# A nanobody against a VOC domain-containing protein

A leucine sits in a surface loop of the target, flanked by an arginine and a serine, with a proline just beyond. This loop, a neighbouring helix and an arginine on a strand form the site considered here, on a VOC domain-containing protein from the Terrabacteria group.

Target sequence: MATARIGSITLDCDDPVALADFWSAMLDGVVTHTTERYACVRAGSLVLTALRVPDHRPPEWPGGAVPKQMHLDLVVADLDDGAAEAVRLGARLSPEQFAPELCRVLFDPAGHPFCVCLDREPF

Starting nanobody: QVQLQESGGGLVQAGGSLRLSCAASGSNFSDDQMGWYRQAPGKQREFVAISGGTLILYAGSVKGRFTISRDNAKNTVYLQMNSLEPEDTAVYYCNVNTEKGQYWGQGTQVTVSA

Co-folded model of the target and the binder:
Amino acid sequence: MATARIGSITLDCDDPVALADFWSAMLDGVVTHTTERYACVRAGSLVLTALRVPDHRPPEWPGGAVPKQMHLDLVVADLDDGAAEAVRLGARLSPEQFAPELCRVLFDPAGHPFCVCLDREPF
Amino acid sequence: QVQLQESGGGLVQAGGSLRLSCAASGSNFSDDQMGWYRQAPGKQREFVAISGGTLILYAGSVKGRFTISRDNAKNTVYLQMNSLEPEDTAVYYCNVNTEKGQYWGQGTQVTVSA
């Protein structure tokens, strides 16, 4: 019996509704709660919380003054189609990439880096 | 204030070619993503080609026929469309995607007759 279970992963932002709309569309999820301070997205067993913070400063990648600490890896069937769909929904493709034949790095509407990747271990 | 101006659309017979241009003004976009989307009547806007730094993306339906290129000195992105088919008929939209958001042009009509 585990001590805990993951309840939510929280993403800081300046616009919780916009960020929740993006992630609900990306993950085929549902926005379950919305307040002035946050919005929640449920996608299967995953819950993402878009949390409004004052003076949100998005992380940078690669490197920079506010480096990325955590990110999501999303599994897609096709890298080009997956990246392009994310862009259509409001993401931005990173101008720099580390392993473009396996993953593509993007930024969500709050500026958080994330990857779309081909299915492989340990997924 | 960002402004995008598409040109080069028109009517062409199947098998023909067109070259679309999109000039961006109001800012320097050399590090930003530029690309092309299209929308046929009654359908949602779909991606065609994106030039994003070291990567170029193409929709599967246009690979081998369309080529995206850009001239950063002119803040201009191009779409060379060869071997056009009637299914390519759509309004083509230029897109610039920046940290501040996405910007879209007014669109240019491409019509491919059988």
């Amino acid at each position: 019996m585990a001590t805990a279970r993951i309840g939510s992963i929280t993403l800081d932002c300046d616009d919780p509704v916009a960020l929740a709309d993006f992630w609900s569309a990306m993950l085929d999820g549902v926005v379950t709660h919305t307040t002035e301070r946050y919005a929640c997205v449920r996608a299967g067993s995953l819950v993402l919380t878009a949390l409004r913070v004052p003076d949100h400063r998005p992380p940078e990648w690669p490197g920079g003054a506010v480096p990325k600490q955590m990110h999501l890896d999303l599994v897609v069937a096709d890298l080009d189609d997956g990246a392009a769909e994310a862009v259509r929904l409001g993401a931005r493709l990173s101008p720099e990439q580390f392993a473009p034949e396996l993953c593509r790095v993007l930024f969500d509407p709050a500026g958080h880096p994330f990857c779309v990747c081909l299915d492989r271990e340990p997924f | 204030q960002v402004q995008l101006q598409e040109s080069g659309g028109g009517l062409v017979q199947a098998g023909g070619s067109l070259r679309l241009s999109c000039a961006a003004s109001g800012s320097n976009f050399s590090d930003d993503q530029m690309g092309w989307y299209r929308q046929a009547p009654g359908k949602q806007r779909e991606f065609v080609a994106i030039s994003g730094g070291t990567l170029i993306l193409y929709a599967g339906s246009v690979k081998g026929r369309f080529t995206i290129s850009r001239d950063n000195a002119k803040n201009t992105v191009y779409l060379q469309m060869n071997s056009l088919e009637p299914e390519d008929t759509a309004v083509y939209y230029c897109n610039v995607n920046t940290e501040k958001g996405q910007y879209w042009g007014q669109g240019t009509q491409v019509t491919v007759s059988a």

All structures and binding changes are computed, not measured. Numbering runs sequentially along each chain, without an antibody numbering scheme.

At the outset, the binder's Gln33, Leu55 and Leu57 touch the target's loop leucine, Leu93, while framework residues Tyr37 and Phe47 rest against the helix. Mutations are always in the binder, and each candidate is compared with the working design, the best so far.

## 1. Gly52→Val, Glu99→Ser

For the Gly52→Val, Glu99→Ser variant, predicted affinity improves greatly. In CDR2, Gly52 only grazes the target loop, whereas valine packs against its Leu93 and Pro95. Covering these nonpolar side chains plausibly helps, though the mutations are not tested separately. Position 99 in CDR3 stays marginal to target Arg92, and the binder's Gln33 stops packing against Leu93. Both mutations enter the working design.

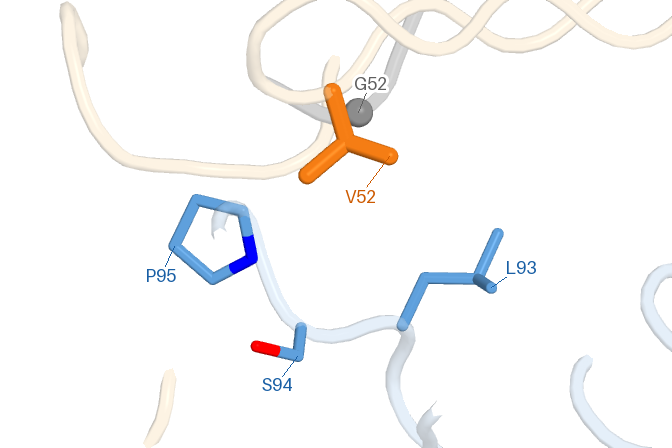
Gly52→Val beside target Leu93, Ser94 and Pro95, with the old side chain gray, the new one orange and target residues blue. Only one of the repeated predictions is pictured each time, with dashes for its possible hydrogen bonds; the description keeps to bonds found in a majority of the models.

## 2. Asp31→Met, Tyr58→Phe, Ser99→Ala

The Asp31→Met, Tyr58→Phe and Ser99→Ala substitutions are together about neutral for predicted affinity. Met31 in CDR1 settles against target Pro95, which aspartate only brushes, and Phe58 makes a backbone hydrogen bond to target Asp80. These added contacts bring no evident benefit, and the working design stands.

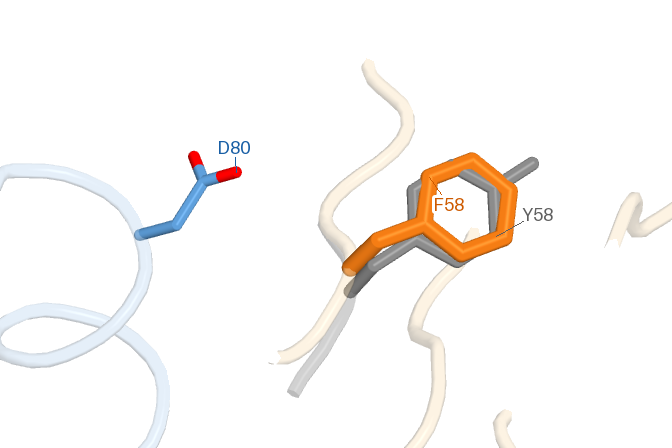
Tyr58→Phe beside target Asp80.

## 3. Ile50→Pro, Leu55→Ile, Ser99→Thr

Ile50→Pro, Leu55→Ile and Ser99→Thr are predicted to be far worse, with no reliable placement on the target. In the working design, Leu55 lies against target Gln97 and Arg104, while Ile50 skims Leu93. Proline lacks a backbone amide hydrogen and may distort the strand leading into CDR2.

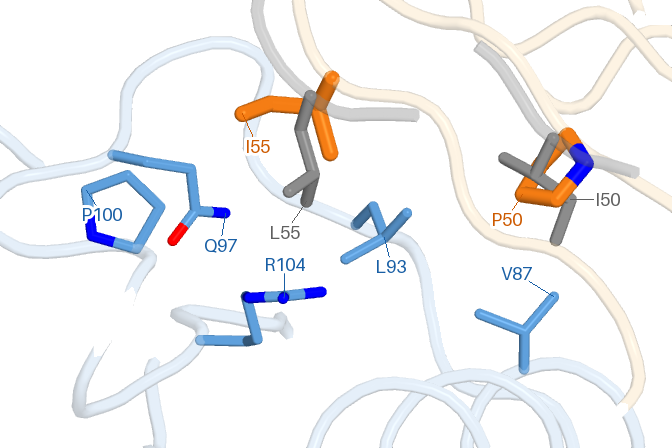
Leu55→Ile and Ile50→Pro with target Val87, Leu93, Gln97 and Arg104.

## 4. Val52→Ala, Leu55→Ile, Ser99→Asn

The sequence containing Val52→Ala, Leu55→Ile and Ser99→Asn is modelled to bind with essentially unchanged tightness. Ala52 keeps target Leu93 but gives up Pro95, and Ile55 exchanges target Gln97 for Leu93. The binder's Phe47 and Ile50 gain packing, which may offset the loss of its Lys63 salt bridge to target Asp80. Nothing is carried forward.

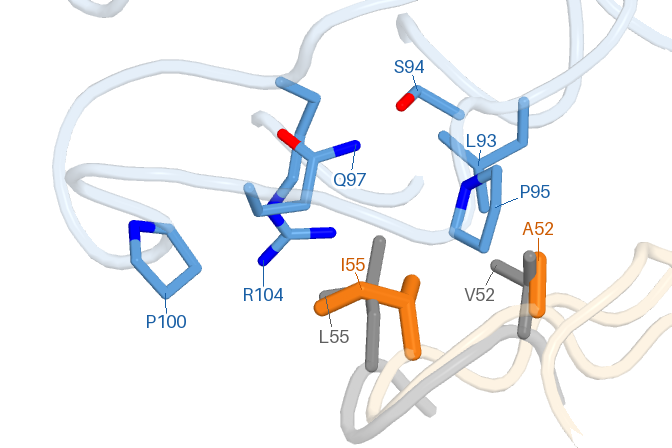
Leu55→Ile and Val52→Ala near target Leu93, Pro95, Gln97 and Arg104.

## 5. Leu57→Gly, Tyr58→Leu, Ser99→Thr

With Leu57→Gly, Tyr58→Leu and Ser99→Thr, predicted binding moves sharply downward, and the complex becomes uncertain. Leu57 bridges target Asp80 and Leu93, while the other two positions are peripheral. Removing that bridging side chain is the likeliest cause.

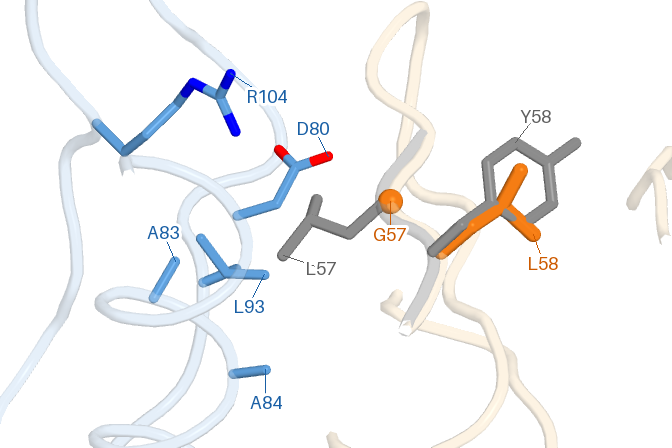
Leu57→Gly and Tyr58→Leu, laid onto the earlier design's pose, near target Asp80, Ala84 and Leu93.

## 6. Asp31→Ser, Asn97→Gln, Ser99→Asp

Asp31→Ser, Asn97→Gln and Ser99→Asp, compared with the working design, produce roughly equivalent predicted binding. The longer Gln97 in CDR3 hydrogen-bonds to the backbone of target Ala91, but the binder's Gln33 loses its bond to the Leu93 backbone, perhaps an even trade. Asp99 forms no lasting contact, despite the opposite charge of target Arg92.

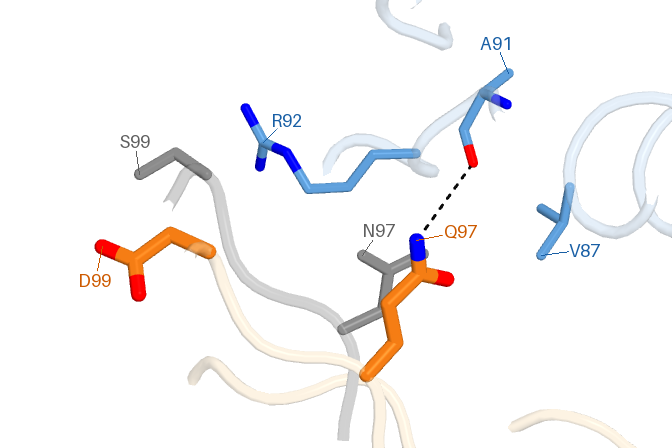
Asn97→Gln and Ser99→Asp near target Val87, Ala91 and Arg92.

## 7. Gly53→Ser, Asn97→Lys, Thr98→Arg

For the Gly53→Ser, Asn97→Lys, Thr98→Arg variant, predicted affinity declines steeply, and no dependable binding geometry emerges. Asn97 and Thr98 both lie at the edge of target Arg92, so positive charges there may be repelled. The change at 53, beside target Pro95, could also contribute.

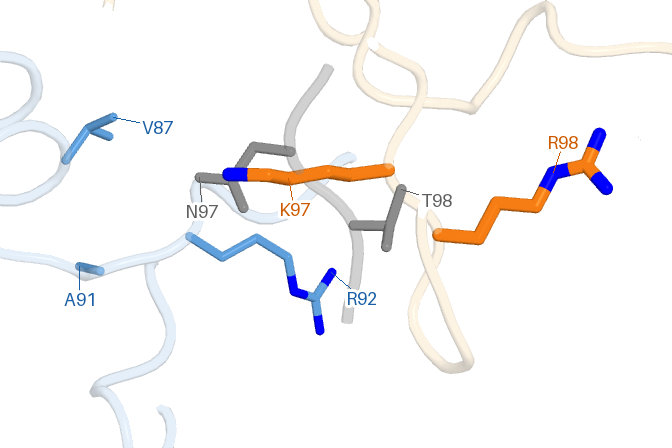
Asn97→Lys and Thr98→Arg with target Val87, Ala91 and Arg92.

## 8. Asp32→Ala, Gln33→Asn, Asn97→His

The Asp32→Ala, Gln33→Asn and Asn97→His substitutions enhance predicted affinity. Where Asn97 makes only glancing contact, histidine lies along target Gly90, Ala91 and Arg92 and hydrogen-bonds to the Ala91 backbone. Its flat, polar ring seems suited to this stretch of loop.

Asn33 keeps the bond to the target's Leu93 backbone and shifts its packing from Val87 to Arg92 and Leu93. Position 32 stays clear of the target. The binder's Asp31, Tyr37 and Ile50 gain contacts, although Lys63 loses its salt bridge. All three mutations join the working design and share the credit.

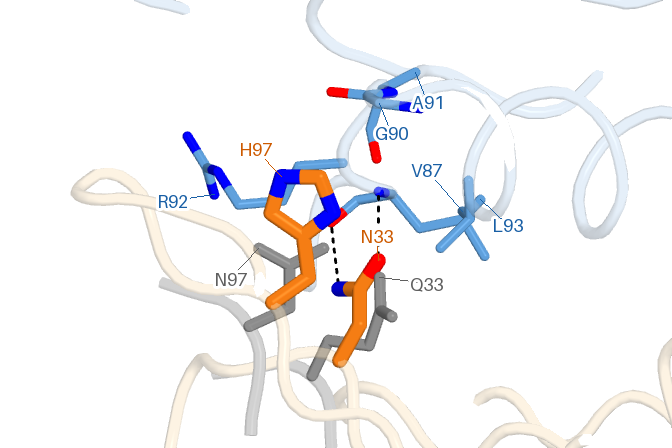
Asn97→His and Gln33→Asn against target Gly90, Ala91, Arg92 and Leu93.

## 9. Asp31→Asn, Ser99→Thr

Asp31→Asn with Ser99→Thr makes no appreciable predicted difference. Asn31 rests on target Pro95 as aspartate does, so the charge appears dispensable. Thr99 stays peripheral, suggesting that it is not what undermines candidates 3 and 5. The working design is unchanged.

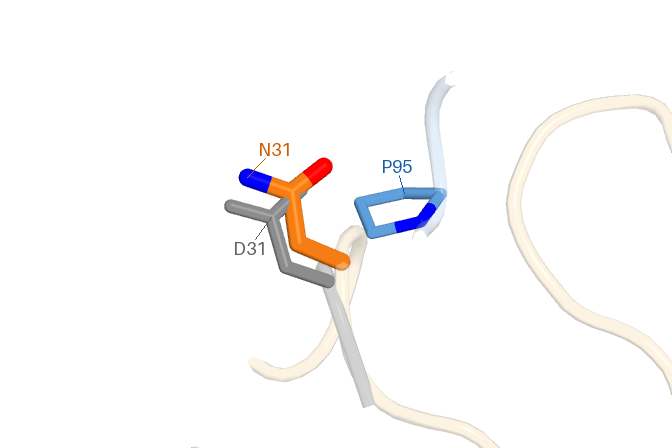
Asp31→Asn beside target Pro95.

## 10. Ile50→Ala, Leu55→Gly

The sequence containing Ile50→Ala and Leu55→Gly is expected to bind much more loosely, and its position is unresolved. Ile50 covers Ala84 and Val87 on the target helix, and Leu55 leans on target Arg104. Trimming both probably removes too much nonpolar contact.

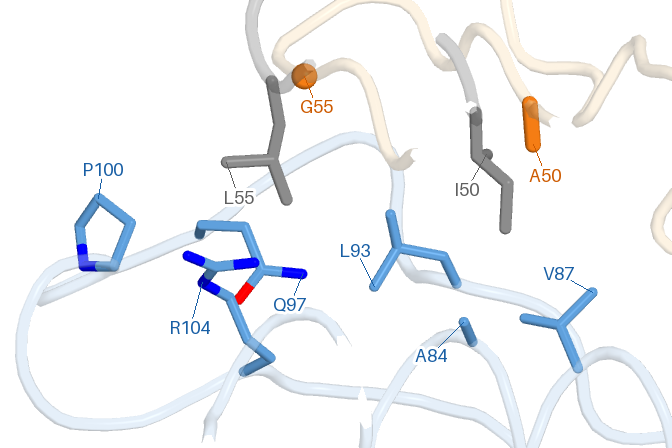
Leu55→Gly and Ile50→Ala with target Ala84, Val87 and Arg104.

## 11. Ala59→Asp, His97→Gln

With Ala59→Asp and His97→Gln, predicted binding falls markedly. Gln97 retains only target Arg92, giving up the Ala91 hydrogen bond, and the binder's Asn33 and Tyr37 lose packing. Ala59 borders target Asp81, whereas Asp59 brushes Arg88, hinting at repulsion between the acids. New contacts from the binder's Phe47 and Leu55 do not compensate.

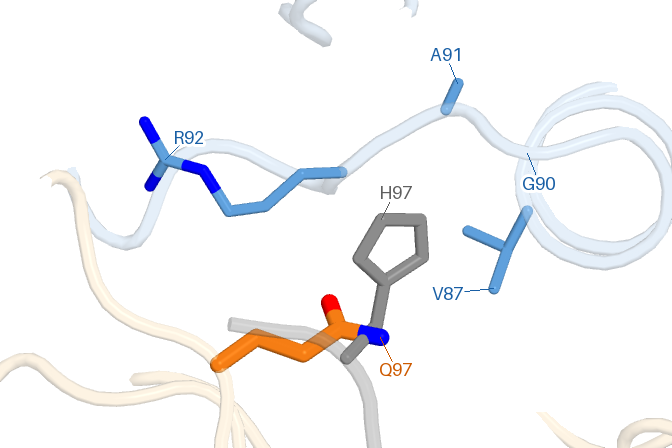
His97→Gln near target Gly90, Ala91 and Arg92.

## 12. Gly53→Arg, Tyr58→Arg, His97→Arg

Gly53→Arg, Tyr58→Arg and His97→Arg produce far looser predicted binding than the working design, without a trustworthy complex. Arg97 replaces a closely fitted ring with a long cation beside target Arg92. Repulsion is plausible, but the arginines introduced near target Pro95 and Asp80 may share the blame.

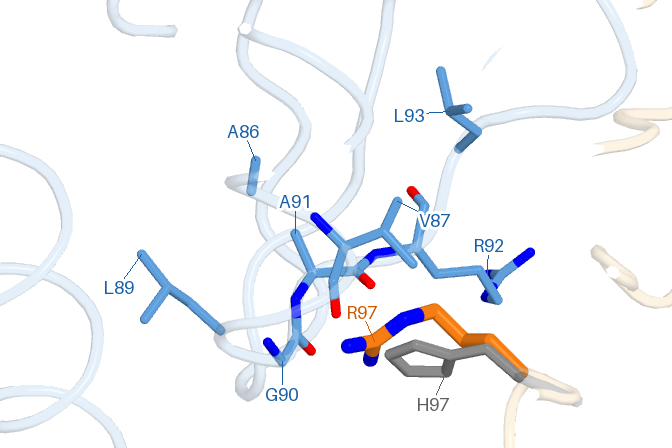
His97→Arg, laid onto the earlier design's pose, near target Gly90, Ala91 and Arg92.

## 13. Asn33→His, Gly53→Asn, Thr98→Asn

For the Asn33→His, Gly53→Asn, Thr98→Asn variant, predicted affinity drops substantially. Yet His33 keeps the asparagine's contacts and adds target Val87, while Asn53 packs against target Pro95 and bonds to its backbone. Asn98 stays marginal. The binder's Asp31 and Ile50 lose hold of Pro95 and Val87 respectively, but the contacts hardly explain so large a decline.

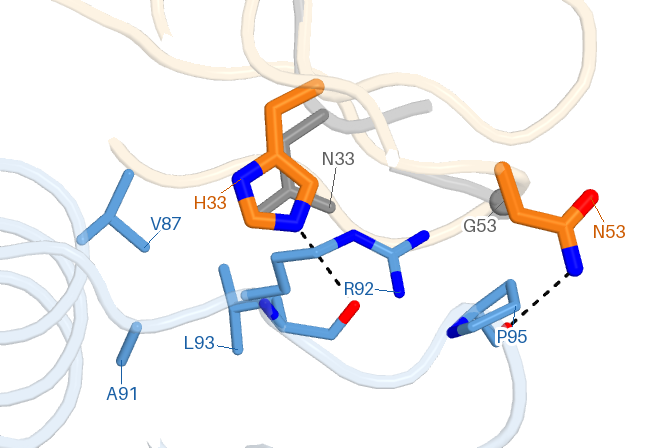
Asn33→His and Gly53→Asn near target Val87, Arg92, Leu93 and Pro95.

## 14. Gly53→Ser, Leu57→Phe, His97→Gln

The Gly53→Ser, Leu57→Phe and His97→Gln substitutions greatly reduce predicted affinity, leaving the docking in doubt. The histidine ring is again removed from the target loop, and phenylalanine may be too bulky between target Asp80 and Leu93. The effects cannot be separated.

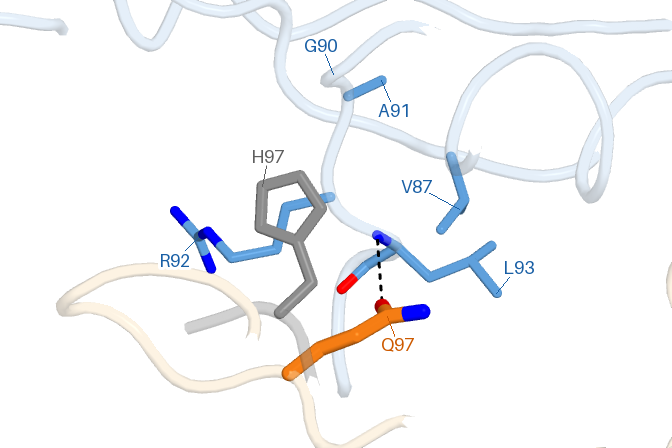
His97→Gln with target Gly90, Ala91 and Arg92.

## 15. Leu55→Phe, Leu57→Ile

Leu55→Phe with Leu57→Ile is predicted to be worse. Phe55 spreads beyond target Arg104 to Leu93, Gln97 and Pro100, and the binder's Lys63 regains its salt bridge. Ile57, however, trades target Leu93 for Ala84. Leucine's reach at 57 may matter more than the added contacts.

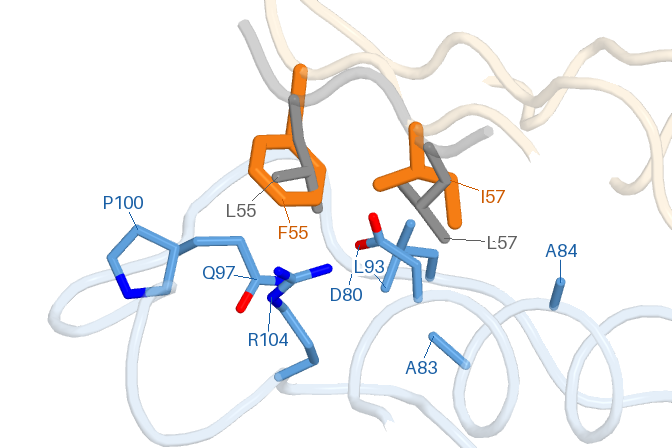
Leu55→Phe and Leu57→Ile among target Asp80, Ala84, Leu93, Pro100 and Arg104.

## 16. Asn33→Trp, Asn95→Glu

The sequence containing Asn33→Trp and Asn95→Glu is modelled to bind far more loosely, with no convincing arrangement. Tryptophan may not fit where Asn33 meets target Arg92 and Leu93. Glu95, at the base of CDR3, would put a charge near the target's nonpolar Val87.

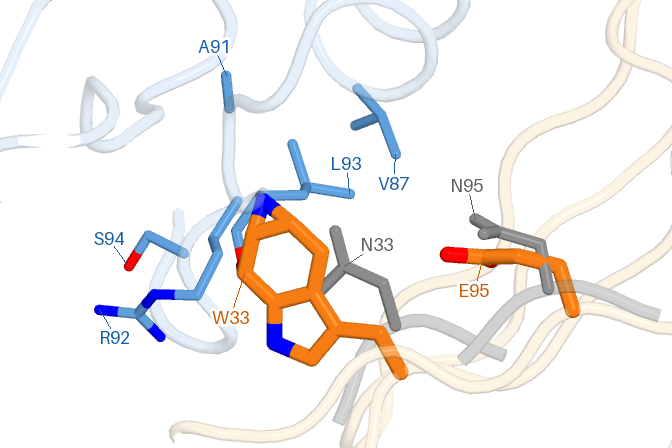
Asn33→Trp and Asn95→Glu with target Val87, Arg92 and Leu93.

## 17. Asn33→Ser, Gly53→Glu, Tyr58→Ile

With Asn33→Ser, Gly53→Glu and Tyr58→Ile, predicted binding moves upward. Glu53 packs against target Pro95, which glycine only skims, Ile58 makes a backbone hydrogen bond to target Asp80, and the framework's Trp104 meets target Arg88. Ser33 withdraws from the target, and the binder's Ile50 loses Val87.

Similar gains at 58 and 53 bring no advantage in candidates 2 and 13, so the benefit may lie in the combination. All three mutations are carried forward.

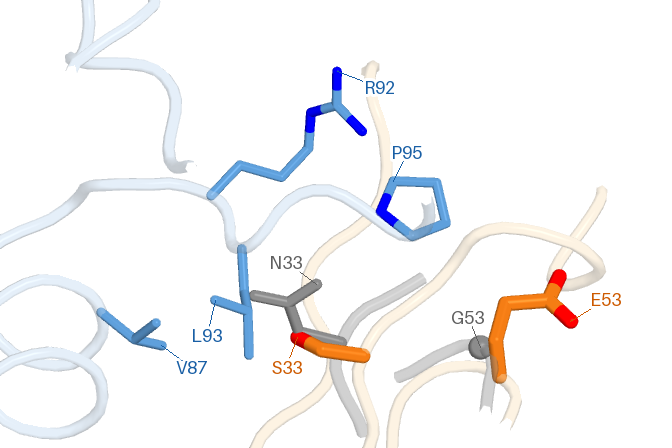
Asn33→Ser and Gly53→Glu near target Arg92, Leu93 and Pro95.

## 18. Asp31→Met, Leu55→Ile, Ser99→Ala

Asp31→Met, Leu55→Ile and Ser99→Ala produce much looser predicted binding than the working design, and no reliable pose. Asp31 and Leu55 rest on target Pro95 and Arg104 respectively. Each mutation appears earlier in a neutral candidate, so tolerance seems to depend on the surrounding sequence.

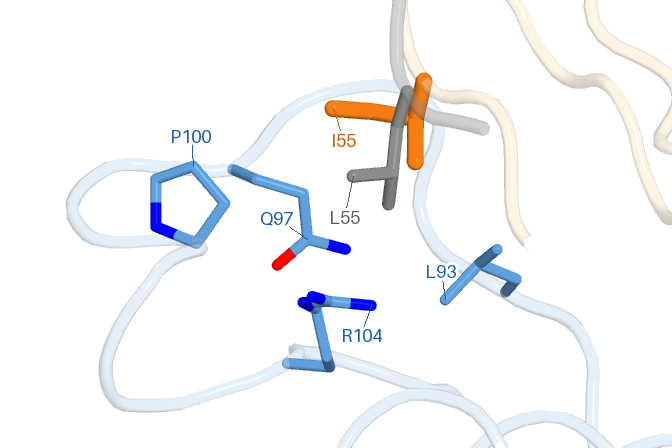
Leu55→Ile with target Leu93, Gln97, Pro100 and Arg104.

## 19. Asp31→Met, Gly101→Ala

For the Asp31→Met, Gly101→Ala variant, predicted affinity declines. Met31 keeps the contact with target Pro95, and neither residue at 101 holds the target, so contacts leave the result unexplained. Losing glycine's flexibility in CDR3 is one possibility.

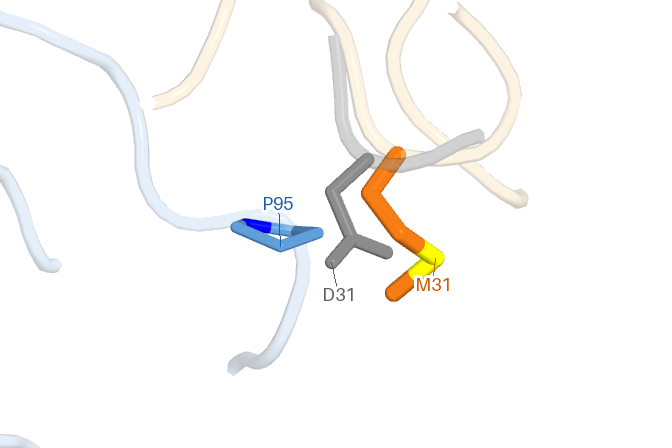
Asp31→Met beside target Pro95.

## What the target asks of a binder

Candidate 17 is the best overall. Its predicted binding is far better than that of the starting nanobody, and its modelled interface carries moderate confidence.

Final sequence: QVQLQESGGGLVQAGGSLRLSCAASGSNFSDASMGWYRQAPGKQREFVAISVETLILIAGSVKGRFTISRDNAKNTVYLQMNSLEPEDTAVYYCNVHTSKGQYWGQGTQVTVSA

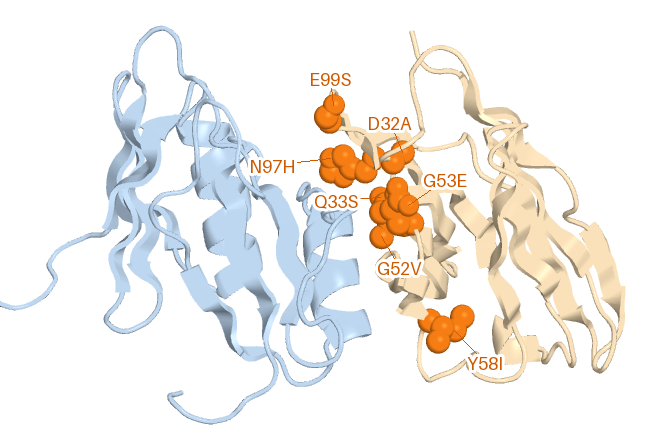
The final complex, with the target pale blue, the binder pale orange and side chains that differ from the start as orange spheres.

The predictions favor aliphatic cover for the target's Leu93 and Pro95. The binder supplies a small nonpolar residue at 52, here valine, and a leucine at 57 that spans Asp80 and Leu93, with Asp31 and Glu53 also resting on Pro95. Leu55 meets target Arg104, and Ile50 covers target Ala84.

At 97, the predictions favor histidine, whose ring lies against target Ala91 and Arg92 while bonding to the Ala91 backbone. Along the target helix, the binder's Phe47 covers Asp80, Asp81 and Ala84, its Tyr37, Gln44 and Trp104 surround Arg88, and its Ile58 backbone bonds to Asp80. Position 33 can be small, and 99 accepts several small residues.

The predictions disfavor combinations that strip side chains from 50, 55 or 57, place large rings at 33, 55 or 57, or put positive charge near target Arg92. Each warning rests on mutations made together, and extra contacts alone are no assurance of tighter predicted binding.